User: The target is a DUF5082 domain-containing protein from Bacillus, possibly a single domain of it: MGIEELNSQKSGLLSSISHQQGQLAELQMKIRRLITAKGKFVNNLEAIKQNQEQFKSLEINESSWKGQRATTFKETYEQQVISNLGRFIGELGRVQEDIDQAIRRLEREIAACESSILSLSRSVSMVDASIQVEVQKAGK

The starting minibinder is: SHPFVIANIAINSTQIIINAKKAEIAAMGDDDPDKKDTEQLVKDLEELRAKDKKQKDPAQAILDEIAGL

Computed backbone of the complex, before any changes:
Amino acid sequence: MGIEELNSQKSGLLSSISHQQGQLAELQMKIRRLITAKGKFVNNLEAIKQNQEQFKSLEINESSWKGQRATTFKETYEQQVISNLGRFIGELGRVQEDIDQAIRRLEREIAACESSILSLSRSVSMVDASIQVEVQKAGK
Amino acid sequence: SHPFVIANIAINSTQIIINAKKAEIAAMGDDDPDKKDTEQLVKDLEELRAKDKKQKDPAQAILDEIAGL
């Protein structure tokens, strides 16, 4: 294989490496932003959980219609406020699980991109070695 | 299910309870022994409802940011 063909092969490999490096940088930026956003989400969810505990600690006071009215508001409060806040917290917990899965997917994509760059870099080294042999032949 | 619909239901239900308790207060005389406790409950419920509303918006904004990634 002649020097021109080897140089063309090297140029193609370097172009592929450059593309993979761009993809790697994009993935690294995405995972960093996702991890930061997850931290904010977890902190906000903890604040929501603490507020729910404060709701649970409230005592429904009795009025001049004691017993009957307090029982009615207690039932509404427990069924409509406490239970729905608990469901909200549960749904946000499931969203957190989805975020964790997305982070693991990005970690796998990053590893695959790094492996590709390593393999392409080894190919460049092999082509460089072949170019050096052909240069020595031409130099007599 | 959409979690912010669920949160809005709880927030609106809290307001319904607040309004009912305010109506009780309006019917009480100034010397009613339950009046101070009912006023405190309304104050507490209003504060907790406001915290829920305030915390809901950042949670929504964070999820929108994540969806854009």

Where does it sit?

Expert: Its two helices cover a largely helical site with a hydrophobic strip that includes target Phe41, Phe55, Leu58 and Phe88. All structures and binding effects here are computed, not measured. The baseline is the best design so far.

User: Binder Asp52 hydrogen-bonds to target Asn51 and touches Phe55. What is expected with leucine in its place?

Expert: Binding likely improves, and this mutant becomes the baseline. Leu52 lies against target Phe55 and Leu85, while binder Gln55 picks up a hydrogen bond to Asn51. This oily patch probably suits leucine better than a charged carboxylate.

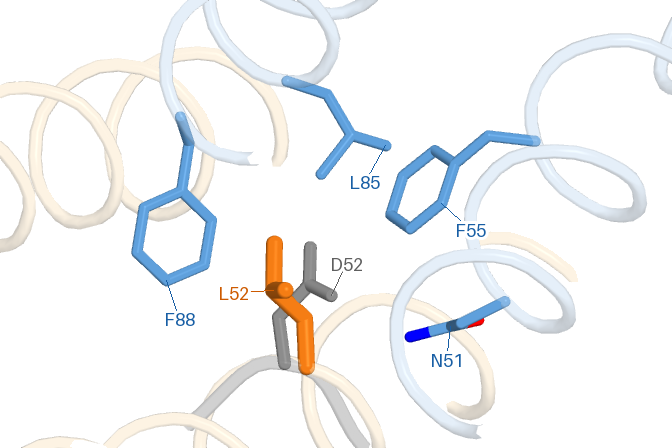
Leucine (orange) in place of Asp52 (gray), with target Asn51, Phe55, Leu85 and Phe88 in blue. These views use one predicted model apiece and draw its polar contacts as dashes; the text follows the consensus of the predictions, so the two can differ.

User: Is valine in place of Ser13, which touches target Gln80, beneficial?

Expert: No, it is predicted to be inconsequential. Valine also reaches target Val81, but the baseline stands.

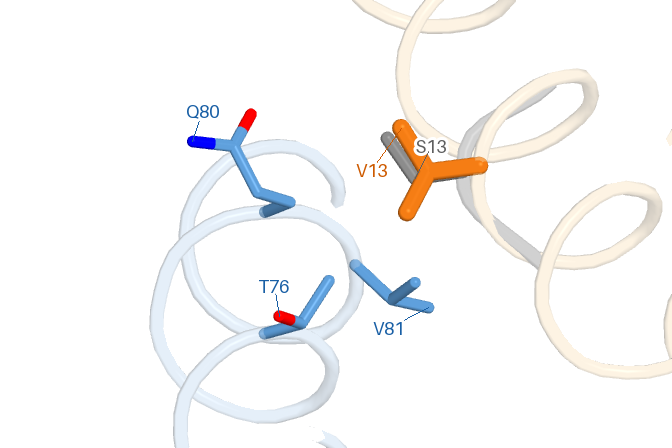
Valine in place of Ser13, with target Gln80 and Val81.

User: Binder Ala10 grazes target Gln80, Val81, Asn84 and Leu85. Does tryptophan in its place strengthen binding?

Expert: No, predicted binding weakens, so alanine stays. Tryptophan contacts target Phe55, Val81, Asn84 and Leu85, but binder Ala20 loses target Phe73. The large ring may shift how the helix sits.

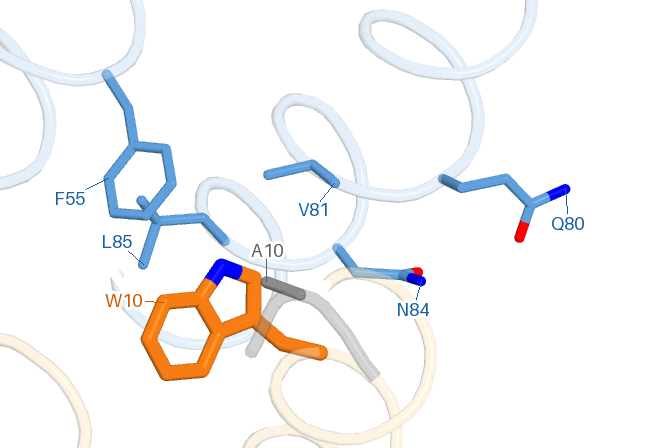
Tryptophan in place of Ala10, with target Phe55, Val81, Asn84 and Leu85.

User: Binder Gln55 touches target Ile48 and hydrogen-bonds to Asn51 and the Ala47 backbone. Tighter or looser with serine in its place?

Expert: Neither, as modelled, so glutamine remains. Ser55 keeps target Ile48 and forms a backbone hydrogen bond with Asn44, suggesting that glutamine's bonds are replaceable.

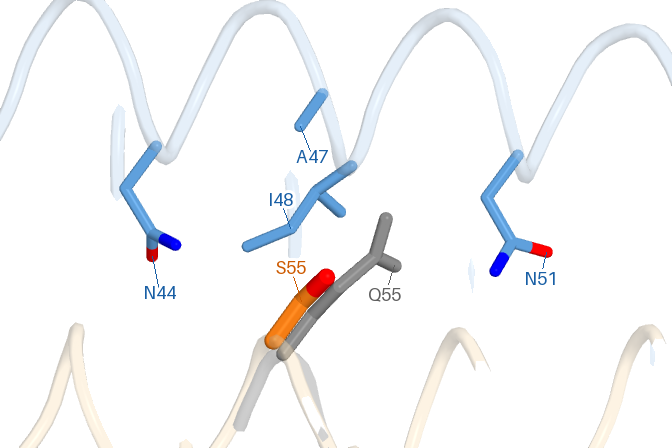
Serine in place of Gln55, with target Asn44, Ala47, Ile48 and Asn51.

User: What is expected from asparagine in place of Asp37, which brushes target Asn61?

Expert: Binding is likely comparable, and the baseline holds. Asparagine finds no lasting contact, so this charge seems peripheral.

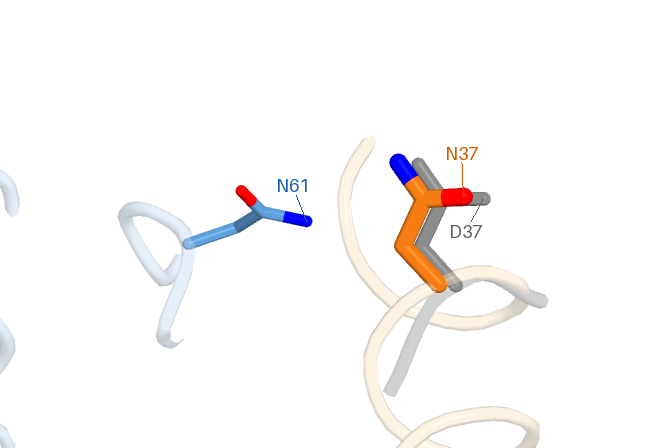
Asparagine in place of Asp37, with target Asn61.

User: Binder Ile66 rests against target Leu34, Ala37 and Ile99. Is valine in its place beneficial?

Expert: No, it makes little predicted difference and is not kept. Valine loses target Ala37, and binder Leu63 loses target Phe41, but valine's remaining hydrophobic contacts apparently suffice.

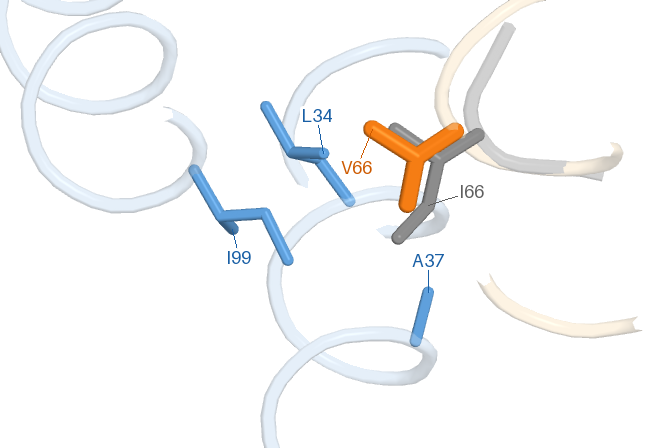
Valine in place of Ile66, with target Leu34, Ala37 and Ile99.

User: Does serine in place of Ile9, which skims target Gln80 and Asn84, strengthen binding?

Expert: No, computed binding stays about the same, so isoleucine remains. Serine hydrogen-bonds to target Asn84, perhaps merely replacing a bond to water.

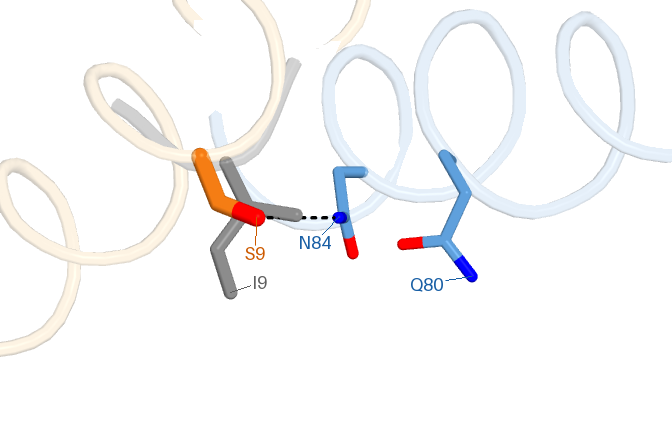
Serine in place of Ile9, with target Gln80 and Asn84.

User: Binder Glu24 lies against target Trp65. Tighter or looser with tyrosine in its place?

Expert: Much looser, by prediction, so glutamate stays. The mutant cannot be placed reliably, leaving no contacts to explain the loss. Glu24 pairs with target Arg69 in the starting design, so lost charge may matter, as may added bulk.

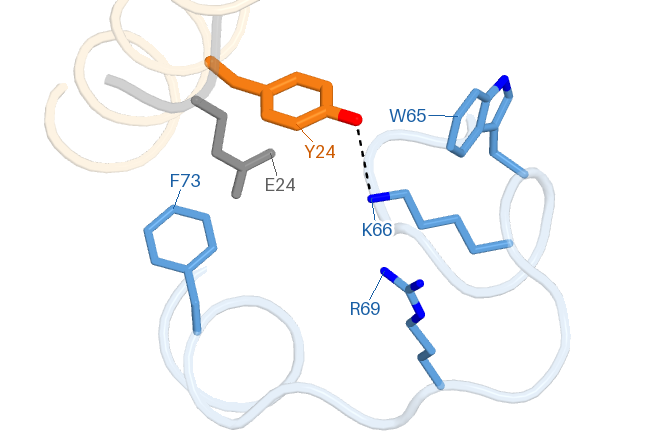
Tyrosine in place of Glu24, with target Trp65, Lys66, Arg69 and Phe73.

User: Binder Lys51 touches target Asn51 and hydrogen-bonds to Gln54. What is expected with serine in its place?

Expert: Binding is likely comparable, leaving the baseline unchanged. Serine hardly reaches target Asn51 and loses the Gln54 bond, which therefore seems to contribute little.

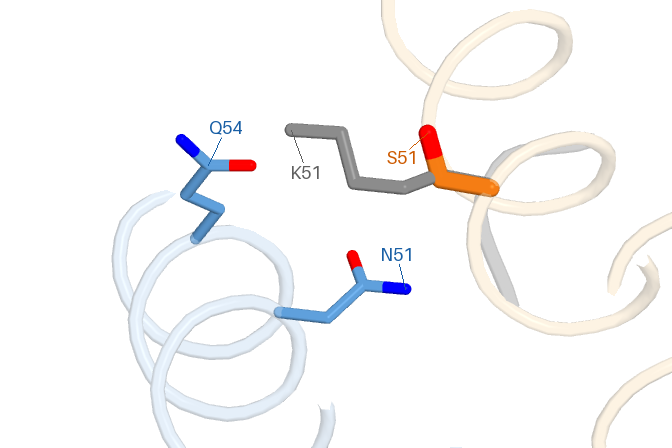
Serine in place of Lys51, with target Asn51 and Gln54.

User: Is threonine in place of Ser13, beside target Gln80, beneficial?

Expert: No, the predicted effect is negligible, and serine stays. Like valine, threonine adds contact with target Val81 to no evident advantage.

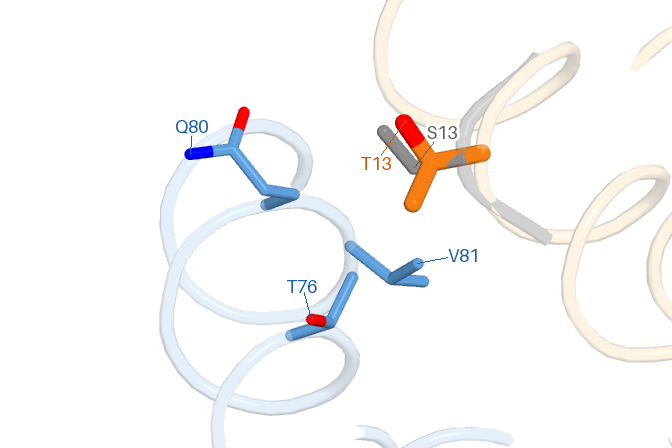
Threonine in place of Ser13, with target Gln80 and Val81.

User: Does leucine in place of Gln55, with its Ile48 contact and hydrogen bonds to target Ala47 and Asn51, strengthen binding?

Expert: Yes, predicted binding strengthens, and Leu55 joins Leu52 in the baseline. It nestles against target Ala47 and Ile48, and both it and binder Ala59 form backbone hydrogen bonds with target Asn44. Serine here also bonds to Asn44 without benefit, so leucine's larger nonpolar surface is the likelier cause.

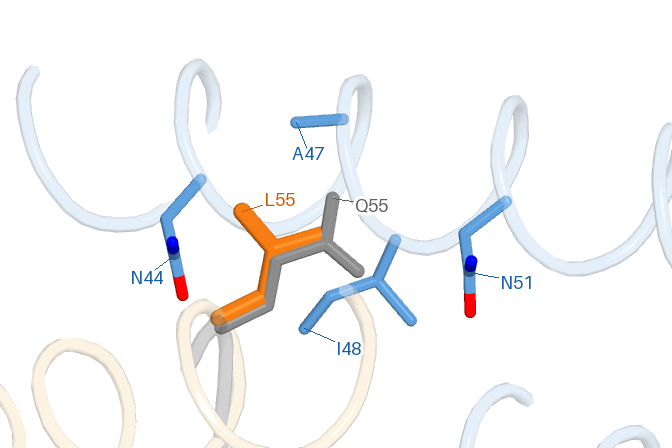
Leucine in place of Gln55, with target Asn44, Ala47, Ile48 and Asn51.

User: Tighter or looser with histidine in place of Ser13, next to target Gln80?

Expert: Neither, really, in the prediction, so the baseline stands. Histidine simply keeps that contact, suggesting a tolerant position.

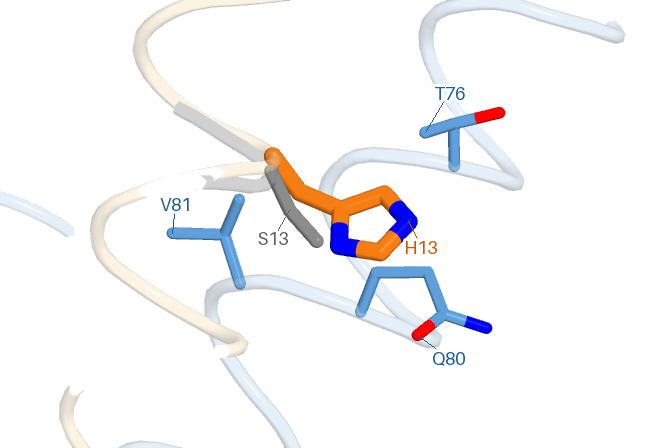
Histidine in place of Ser13, with target Thr76, Gln80 and Val81.

User: Binder Leu63 sits against target Phe41 and Val95. What is expected with lysine in its place?

Expert: Binding is likely to be severely impaired, so leucine stays. No trustworthy arrangement of the complex emerges. Forcing a charge into this hydrophobic patch probably costs too much hydration.

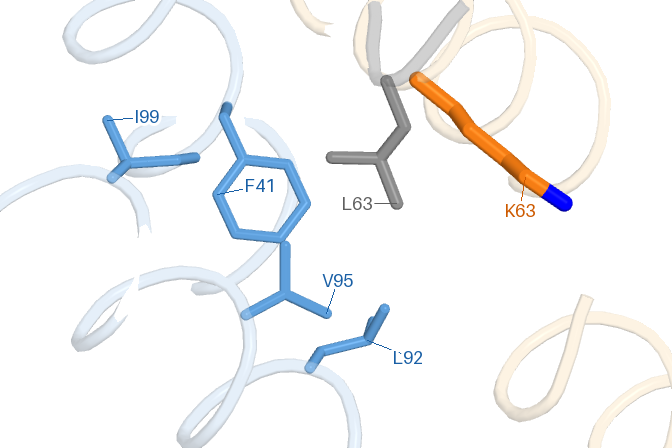
Lysine in place of Leu63, overlaid on the earlier design's pose, with target Phe41, Leu92, Val95 and Ile99.

User: Is arginine in place of Asp32, a loop residue grazing target Ser64, beneficial?

Expert: No, it is computed to be neutral and is left out. Arginine has no persistent target partner, which may be why reversing the charge matters so little.

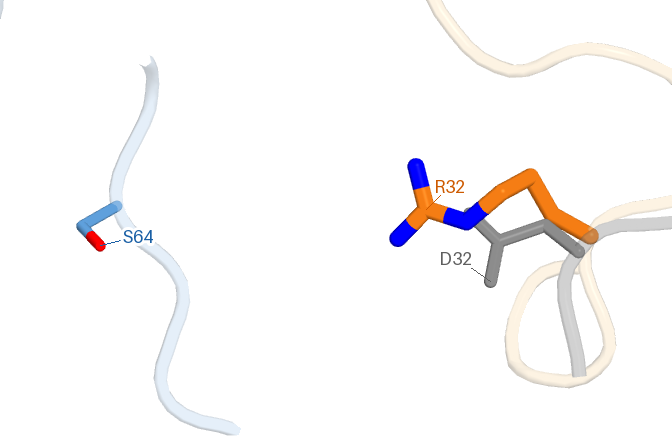
Arginine in place of Asp32, with target Ser64.

User: Does arginine in place of Pro58, which only just reaches target Asn44, strengthen binding?

Expert: Yes, modelled binding is stronger, and the mutation enters the baseline. Arg58 leans on target Asn44 and binder Lys56 meets target Phe88, although binder Lys51 and Ala59 lose their hydrogen bonds to the target. Fuller contact may help, as may removing proline from a helix; this mutant cannot separate the two.

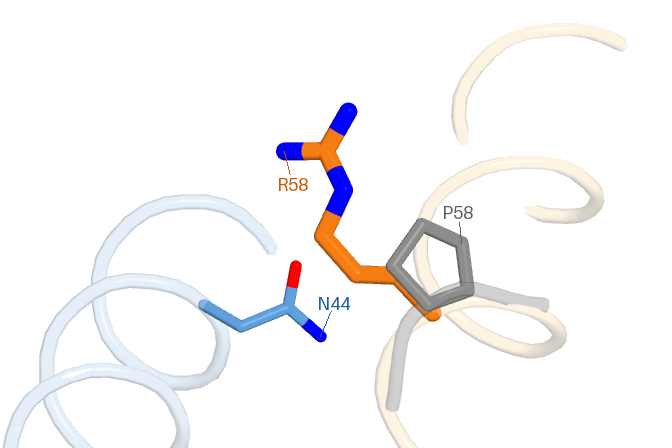
Arginine in place of Pro58, with target Asn44.

User: Binder Thr14 touches target Phe55. Tighter or looser with isoleucine in its place?

Expert: Neither, as predicted, so threonine stays. Isoleucine keeps target Phe55 and adds Val81. The contacts do not explain why this brings no gain.

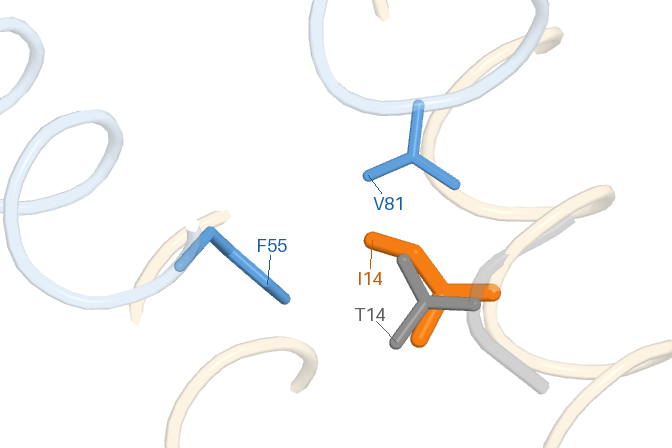
Isoleucine in place of Thr14, with target Phe55 and Val81.

User: Which design is best overall?

Expert: The one combining Leu52, Leu55 and Arg58, which has a confidently modelled interface and is predicted to bind far better than the start: SHPFVIANIAINSTQIIINAKKAEIAAMGDDDPDKKDTEQLVKDLEELRAKLKKLKDRAQAILDEIAGL

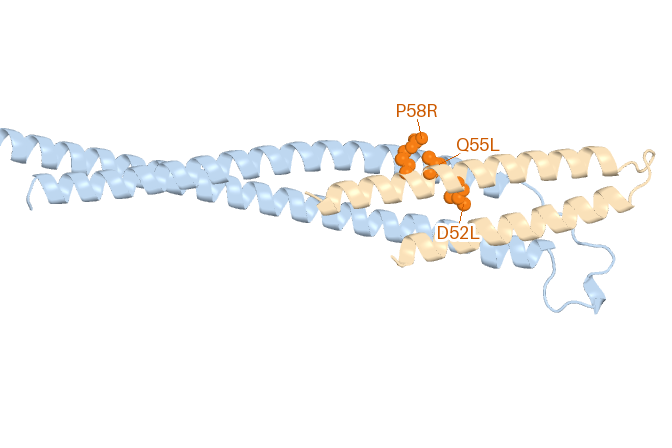
The final complex, with the target pale blue, the binder pale orange and the changed side chains as orange spheres.

User: What does this target want from a binder?

Expert: The predictions favor an aliphatic face along the binder's second helix: Leu45 and Leu48 against target Leu58, Leu52 against target Phe55 and Leu85, Leu55 against target Ala47 and Ile48, Ile62 and Leu63 against target Phe41, and isoleucine or valine at 66 against target Leu34 and Ile99. They also prefer arginine to proline at 58, beside target Asn44.

On the first helix, binder Pro3, Phe4, Ile6 and Ala7 gather around target Phe88, though no mutant tests them. The predictions favor keeping a small alanine at 10 and glutamate at 24, and avoiding bulky aromatics there or a charge at 52 or 63. Extra contacts at binder positions 9, 13 and 14, and charge changes at 32, 37 and 51, offer little expected gain.